Designing a minibinder against a Bacillus cereus minor capsid protein

Target, the minor capsid protein (possibly one domain of it): MIIKKDVPQLPKHWLIHRIEYHEYVEPSQFGGNESYKPSIVIEYVRVDLTISNTSNNTSEDVKYAGVIFIDVKNSENVPTNFVQKSKIVFEGRDYKLVNAKPCNSDIALHHWELEVI

Starting binder, 94 residues: SEVEAAVEASKRIIYRILKNNPEEAGELALDFLDMLLQMLEGDELEKELWKVLDIFRRSGYDKKKMEKVFKEYMKKYPDDKTVKKVYDEYFINN

Folding the sequences together gives this model.
Amino acid sequence: MIIKKDVPQLPKHWLIHRIEYHEYVEPSQFGGNESYKPSIVIEYVRVDLTISNTSNNTSEDVKYAGVIFIDVKNSENVPTNFVQKSKIVFEGRDYKLVNAKPCNSDIALHHWELEVI
Amino acid sequence: SEVEAAVEASKRIIYRILKNNPEEAGELALDFLDMLLQMLEGDELEKELWKVLDIFRRSGYDKKKMEKVFKEYMKKYPDDKTVKKVYDEYFINN
């Protein structure tokens, strides 16, 4: 086996989108509503939305199920972690963060995959 | 491995886009091909090169355009026997 060069990150020119990330804050034990921290804008991400749809109804179950790819080197303003239930805003629409999957190389975090509905 | 992370991330992005925007998936596949030739060789490269050809075909690239792309990369990587093997099998010996 011949040793290859450094493993590349996701190409920056694939990362053509920007999102707002509103980190979820659980209500206190003394009451109050669920809330969000002030938003941040995460630059140079890739949003891929898949519409799950039943064509024969107006369905309250119709949702976007999507994945947002965030590259730890080429994306900008990336927080150190992601909190479930956080709000993601993309192109004026709100999405709920259901899962943030860290995708590691052998030695370091390579990218995130955020699952949204 | 770090190679596996990059290859799998790239494939996940491309195949998701291929379902809804084949033309864009083909453009990403050009970048993916360049990455593969930097990261892999031998049997692992061959396996992924066949997947790249499938992506190009499903994305609407005609065979002439696909051949031009492979020729350019064979010039860029003249010592890589694997890209030539796949080129011969797909474009010459089909």

The site combines a loop running from target Val7 to Pro11, a helical stretch holding His13 and Trp14, and strands bearing Arg46, Asp48, Thr50, Phe69 and Glu113. The binder meets it mainly with its first two helices. Every structure and binding outcome here is computed, not measured. Each candidate makes replacements in the parent sequence, the best binder so far, and is compared with it.

1. Q: What happens with I13S+R16H, both in the binder's first helix? A: Computed binding goes down, with no reliable pose, and the parent sequence stays. Binder Ile13 rests on target Leu10, Trp14 and Phe69. Binder Arg16 lies against target Val67 and Phe69, forms a salt bridge with Asp48 and hydrogen-bonds to Thr50. Serine offers little nonpolar surface, and histidine is shorter than arginine and mostly uncharged, so either could be responsible.

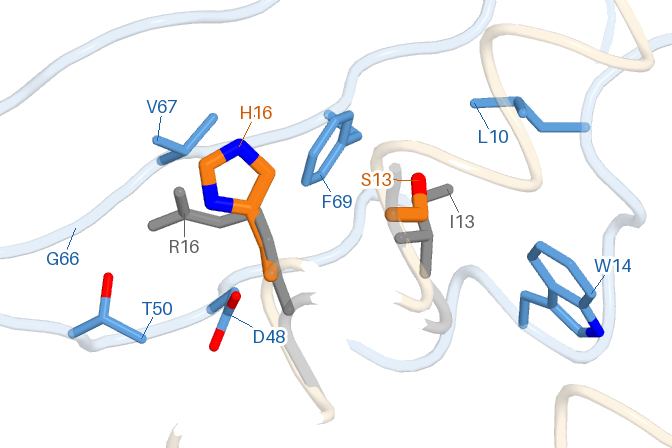
I13S+R16H near target Leu10, Trp14, Asp48 and Phe69, with old side chains gray, new ones orange and target residues blue. In every panel, a dashed line is a polar contact in that particular model; some don't hold up in repeat predictions, and the text doesn't count them.

2. Q: How does A6I, earlier in that helix, fare? A: Computed binding holds level, so the parent sequence keeps alanine. Binder Ala6 only grazes target Val7, Pro8 and His110, whereas isoleucine settles against His110 and His111. Meanwhile, binder Val3 loses target Val7 and binder Arg16 loses target Val67, so the gain may simply be offset.

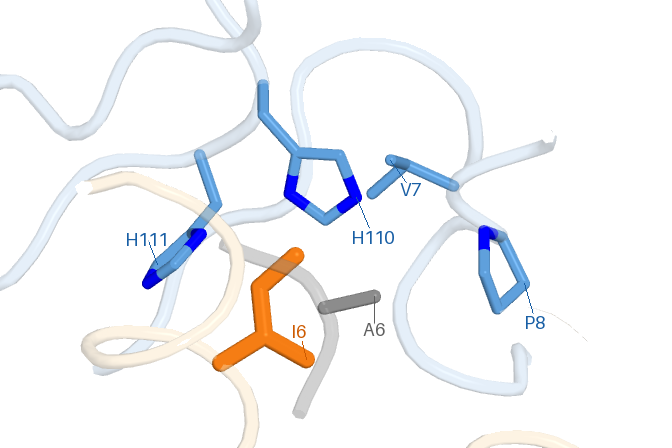
A6I with target Val7, Pro8, His110 and His111.

3. Q: What about Q38E in the second helix? A: Computed binding is essentially unchanged, and the replacement is set aside. Binder Gln38 brushes target Lys4 and Lys5. A negative charge might seem to suit those lysines, but the glutamate makes no lasting contact with the target.

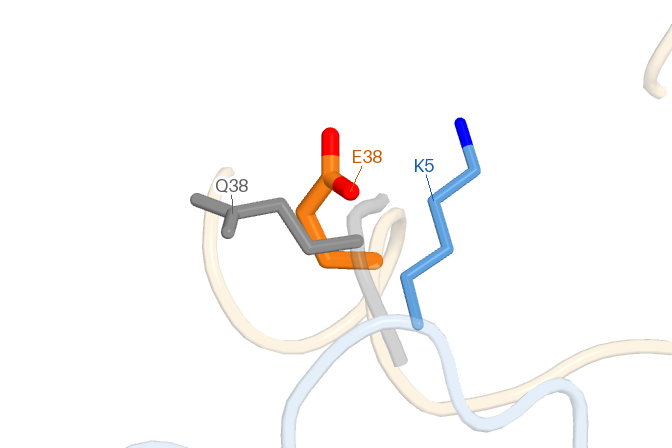
Q38E with target Lys5.

4. Q: Does E2S, at the start of the first helix, make a difference? A: Computed binding stays about the same, as does the parent sequence. Binder Glu2 leans on target Val7. Serine instead sits against target Ser105 and Asp106, hydrogen-bonding to the latter's backbone and side chain, while binder Arg16 loses target Val67. New hydrogen bonds can apparently be an even trade.

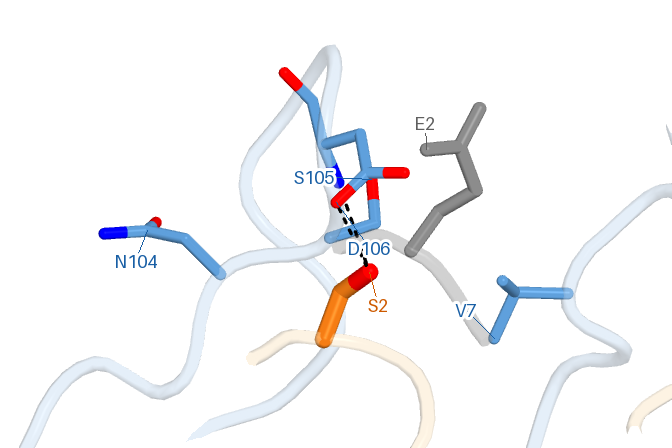
E2S with target Val7, Ser105 and Asp106.

5. Q: What does L40W do in the loop after the second helix? A: It leaves computed binding about level and is not kept. Leucine and tryptophan both hydrogen-bond to target Lys4 through the binder's backbone, which needs no particular side chain. The large ring finds no partner, and binder Met35 loses touch with target Pro11.

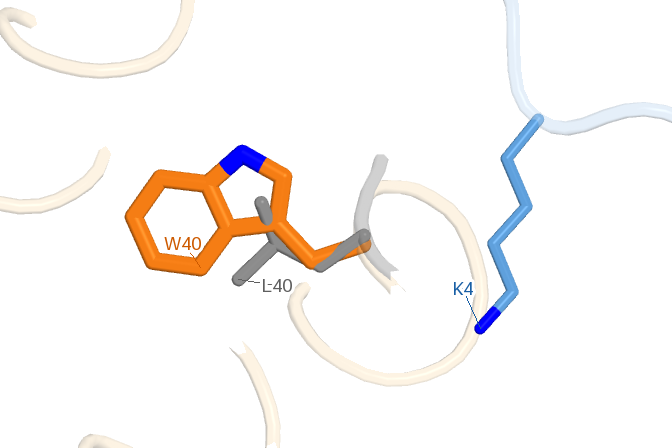
L40W with target Lys4.

6. Q: What follows from I13F in the first helix? A: Computed binding goes up, and this candidate becomes the parent sequence. Like isoleucine, phenylalanine contacts target Trp14 and Phe69, but it trades Leu10 for Arg46. A broad, flat ring plausibly fits better among aromatic neighbors and an arginine. Binder Glu2 also gains contact with target Ile107, and binder Asn20 a hydrogen bond to target Asp48.

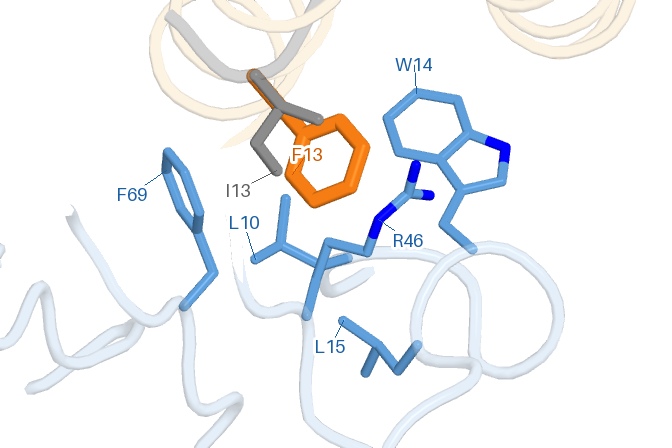
I13F with target Leu10, Trp14, Arg46 and Phe69.

7. Q: How does K19R+D31E, a replacement in each helix, compare? A: Up goes computed binding, and both join the parent sequence. Binder Lys19 has no stable partner, and arginine only skims target Thr50. Binder Glu31 keeps the aspartate's hydrogen bonds to target His13 and Trp14 and now lies against His13 as well as Trp14. Binder Ile17 also reaches target Arg46, and binder Glu41 hydrogen-bonds to the backbone of target Met1. Glutamate's extra length may help, but neither replacement is tested alone.

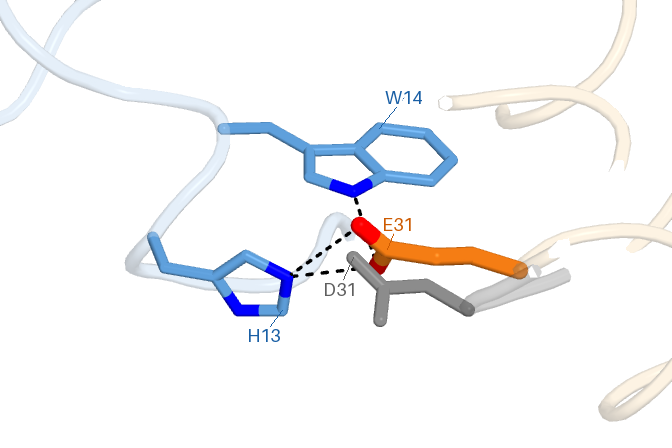
D31E with target His13 and Trp14.

8. Q: What comes of I17R+N20H, late in the first helix? A: Computed binding goes down sharply, no dependable pose emerges, and both are discarded. In the parent sequence, Ile17 rests on target Arg46, while Asn20 touches target Thr50 and hydrogen-bonds to Asp48 and the Leu49 backbone. The new arginine may repel target Arg46, or the histidine ring may crowd the strand; this candidate cannot separate the two.

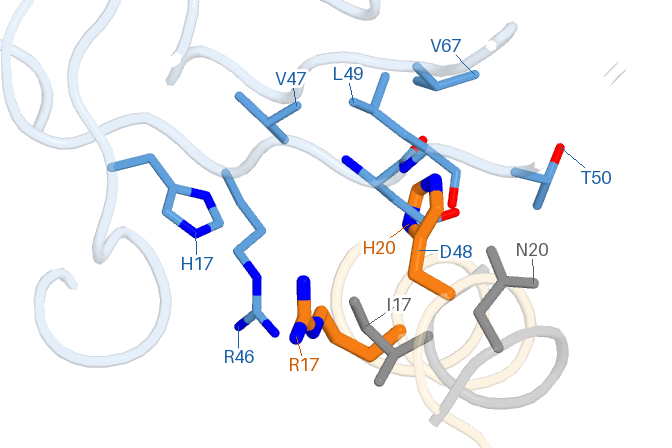
I17R+N20H laid onto the parent sequence's pose, with target Arg46, Asp48, Leu49 and Thr50.

9. Q: And N20S at the end of that helix? A: Computed binding goes up, so serine is carried forward. It keeps asparagine's hydrogen bond to target Asp48 but gives up the contacts with Leu49 and Thr50. Binder Arg16 now hydrogen-bonds to target Thr50, while binder Glu41 loses its bond to target Met1. Perhaps a smaller residue lets the helix sit more comfortably against the strand.

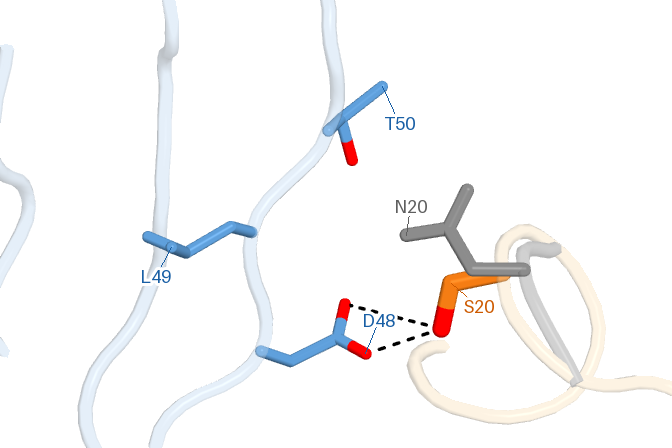
N20S with target Asp48, Leu49 and Thr50.

10. Q: What is the effect of A6E in the first helix? A: Computed binding goes down, and alanine stays. Binder Ala6 by now nestles against target Pro8, whereas glutamate only grazes Gln9 and His110. The pose shifts: binder Glu2 and Ala5 lose contacts around target Val7 and Ser105, while binder Val7 and Ala9 pick some up. Since isoleucine is tolerated here in an earlier parent sequence, charge is a likelier problem than size.

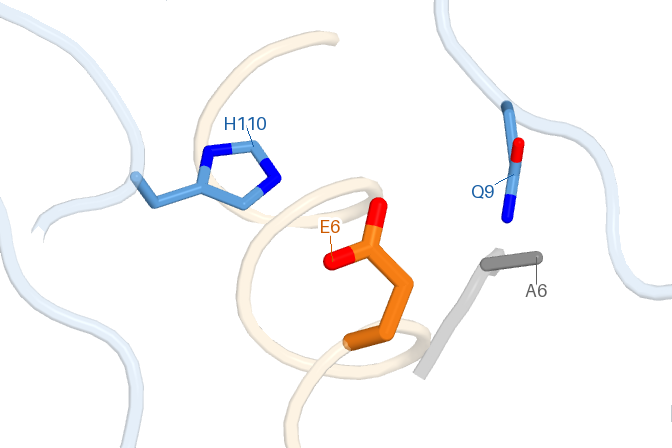
A6E with target Gln9 and His110, the old binder laid onto the new pose.

11. Q: Where does L28F, in the second helix, lead? A: Computed binding hardly moves, and the parent sequence retains leucine. Both side chains rest on target Trp14, and the ring adds no new partner. Either nonpolar group seems adequate.

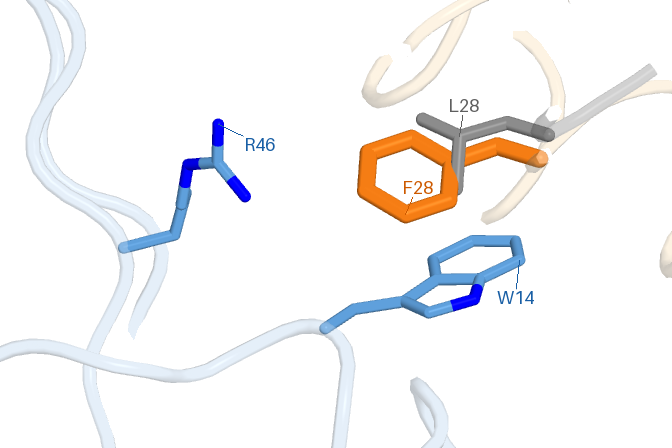
L28F with target Trp14 and Arg46.

12. Q: How does S10R, in the middle of the first helix, turn out? A: Computed binding goes up, giving a new parent sequence. Serine contacts only target Trp14. Arginine lies along target Pro11 and Trp14 and hydrogen-bonds to the backbone of Pro8 and Gln9, its long stem suiting the rings and its tip suiting carbonyl oxygens. This apparently outweighs the loss of binder Glu2's hydrogen bond to target Ser105 and binder Met35's contact with target Pro8.

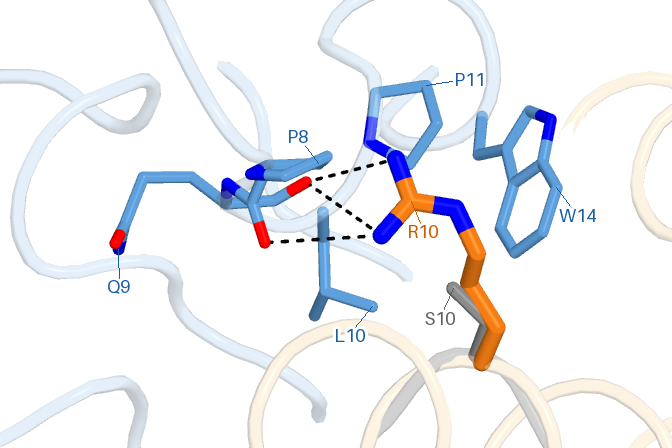
S10R with target Pro8, Gln9, Pro11 and Trp14.

13. Q: What does I17A do in the first helix? A: Computed binding goes down steeply, no trustworthy pose is found, and isoleucine remains. In this parent sequence, Ile17 lies against target Asp48. Alanine may leave a gap beside that residue's polar contacts. Together with the arginine candidate, this suggests a need for uncharged bulk.

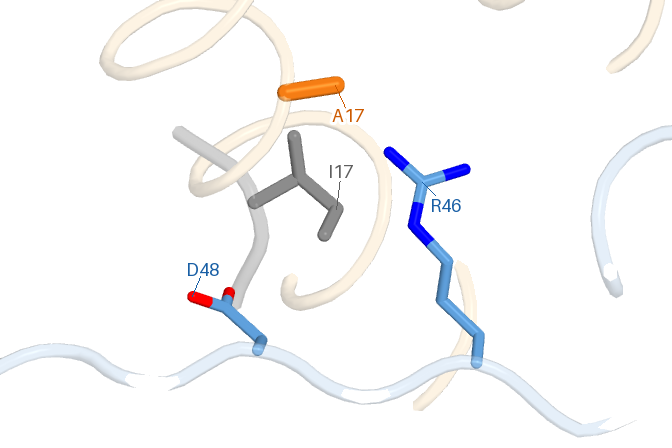
I17A with target Arg46 and Asp48.

14. Q: What results from R10P+E31W, spanning both helices? A: Computed binding goes down by a wide margin, and neither is kept. The hydrogen bonds of binder Arg10 to the target loop and of Glu31 to target His13 and Trp14 disappear. In a shifted pose, the proline touches target Val7 and the tryptophan meets target Pro8 and Pro11. Binder Glu24 and Glu27 move onto target Trp14, while binder Ser1 and Glu2 lose contacts. Proline may also distort the helix, but the blame cannot be divided.

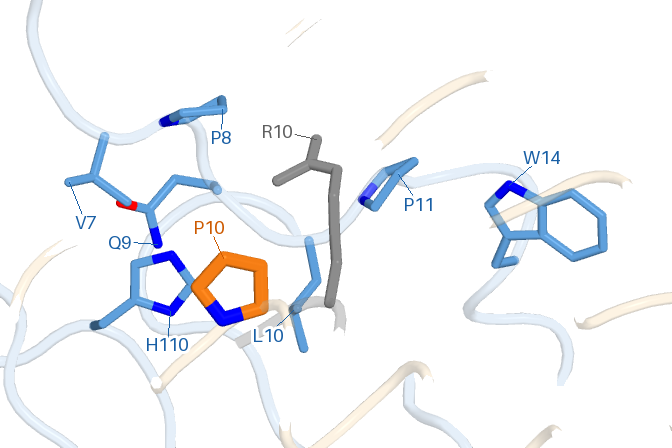
R10P with target Val7, Pro8, Gln9, Pro11 and Trp14.

15. Q: How does the binder respond to I14V in the first helix? A: Computed binding goes far down, so the parent sequence stands. Binder Ile14 reaches target Trp14, while valine, one carbon shorter, holds no steady contact. Binder Glu2 and Ala6 also lose target Val7 and Pro8. A new hydrogen bond from binder Arg16 to the target Thr50 backbone does not compensate, nor does binder Arg12 leaving the like charge of target Lys101. Close packing around the tryptophan probably matters.

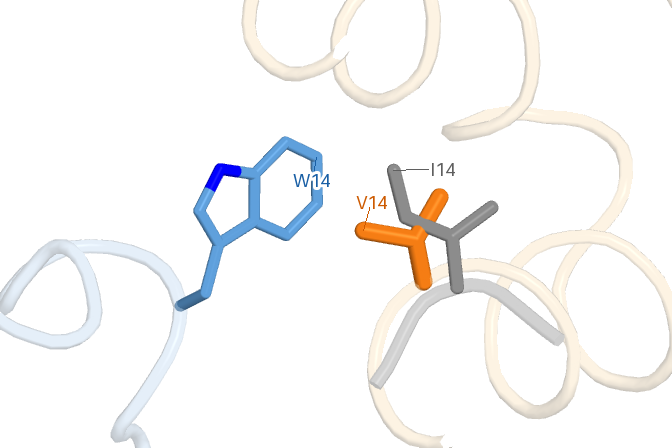
I14V with target Trp14.

16. Q: What happens with E31K in the second helix? A: Computed binding goes down heavily, without a credible pose, and glutamate stays. Binder Glu31 lies against target His13 and Trp14 and hydrogen-bonds to both. Aspartate and glutamate can accept hydrogen bonds from these residues, whereas lysine's charged tip only donates, which likely explains the loss.

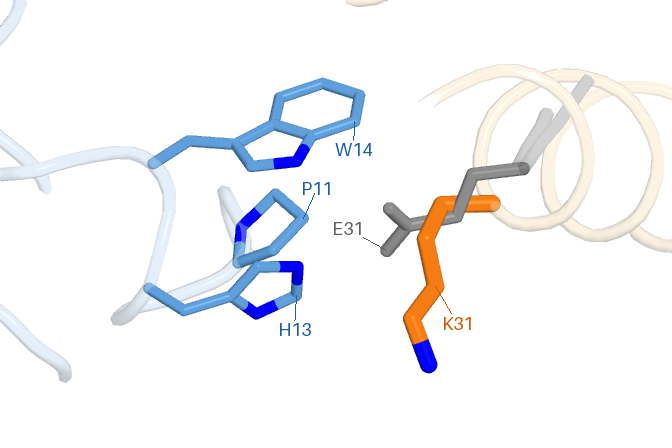
E31K with target Pro11, His13 and Trp14.

The best design overall is candidate 12, which carries S10R+I13F+K19R+N20S+D31E. Its computed binding is far above that of the starting binder, and its interface is predicted with confidence.

Final binder: SEVEAAVEARKRFIYRILRSNPEEAGELALEFLDMLLQMLEGDELEKELWKVLDIFRRSGYDKKKMEKVFKEYMKKYPDDKTVKKVYDEYFINN

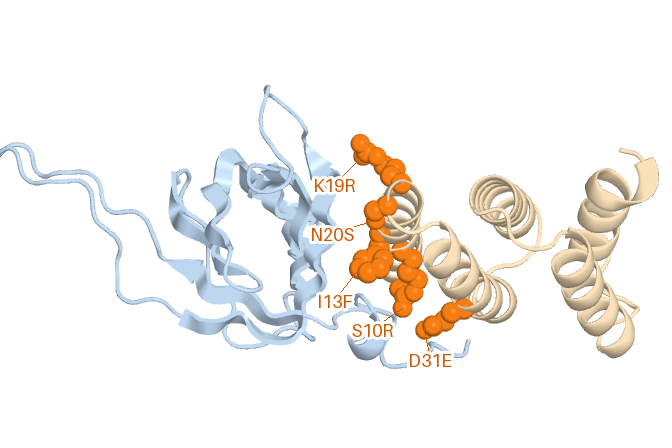
The final complex, with the target pale blue, the binder pale orange and side chains that differ from the start as orange spheres.

What does this target want? The predictions favor surrounding target Trp14 with binder side chains: an aromatic ring at 13, isoleucine at 14, leucine or phenylalanine at 28, and an acid at 31 that also hydrogen-bonds to target His13. Arginine at 10 adds packing and ties down the target loop's backbone.

Along the strands, the favored design gathers Arg16, the uncharged bulk of Ile17 and a small hydrogen-bonding Ser20 around target Asp48. Salt bridges from binder Arg12 to target Glu113 and from binder Glu24 to target Arg46 persist, though neither is tested. The replacements tried at binder positions 2, 38 and 40 change little.

The predictions disfavor shortening binder Ile14 or Ile17, lysine at 31 and glutamate at 6. They also disfavor I13S+R16H, I17R+N20H and R10P+E31W, though only as pairs.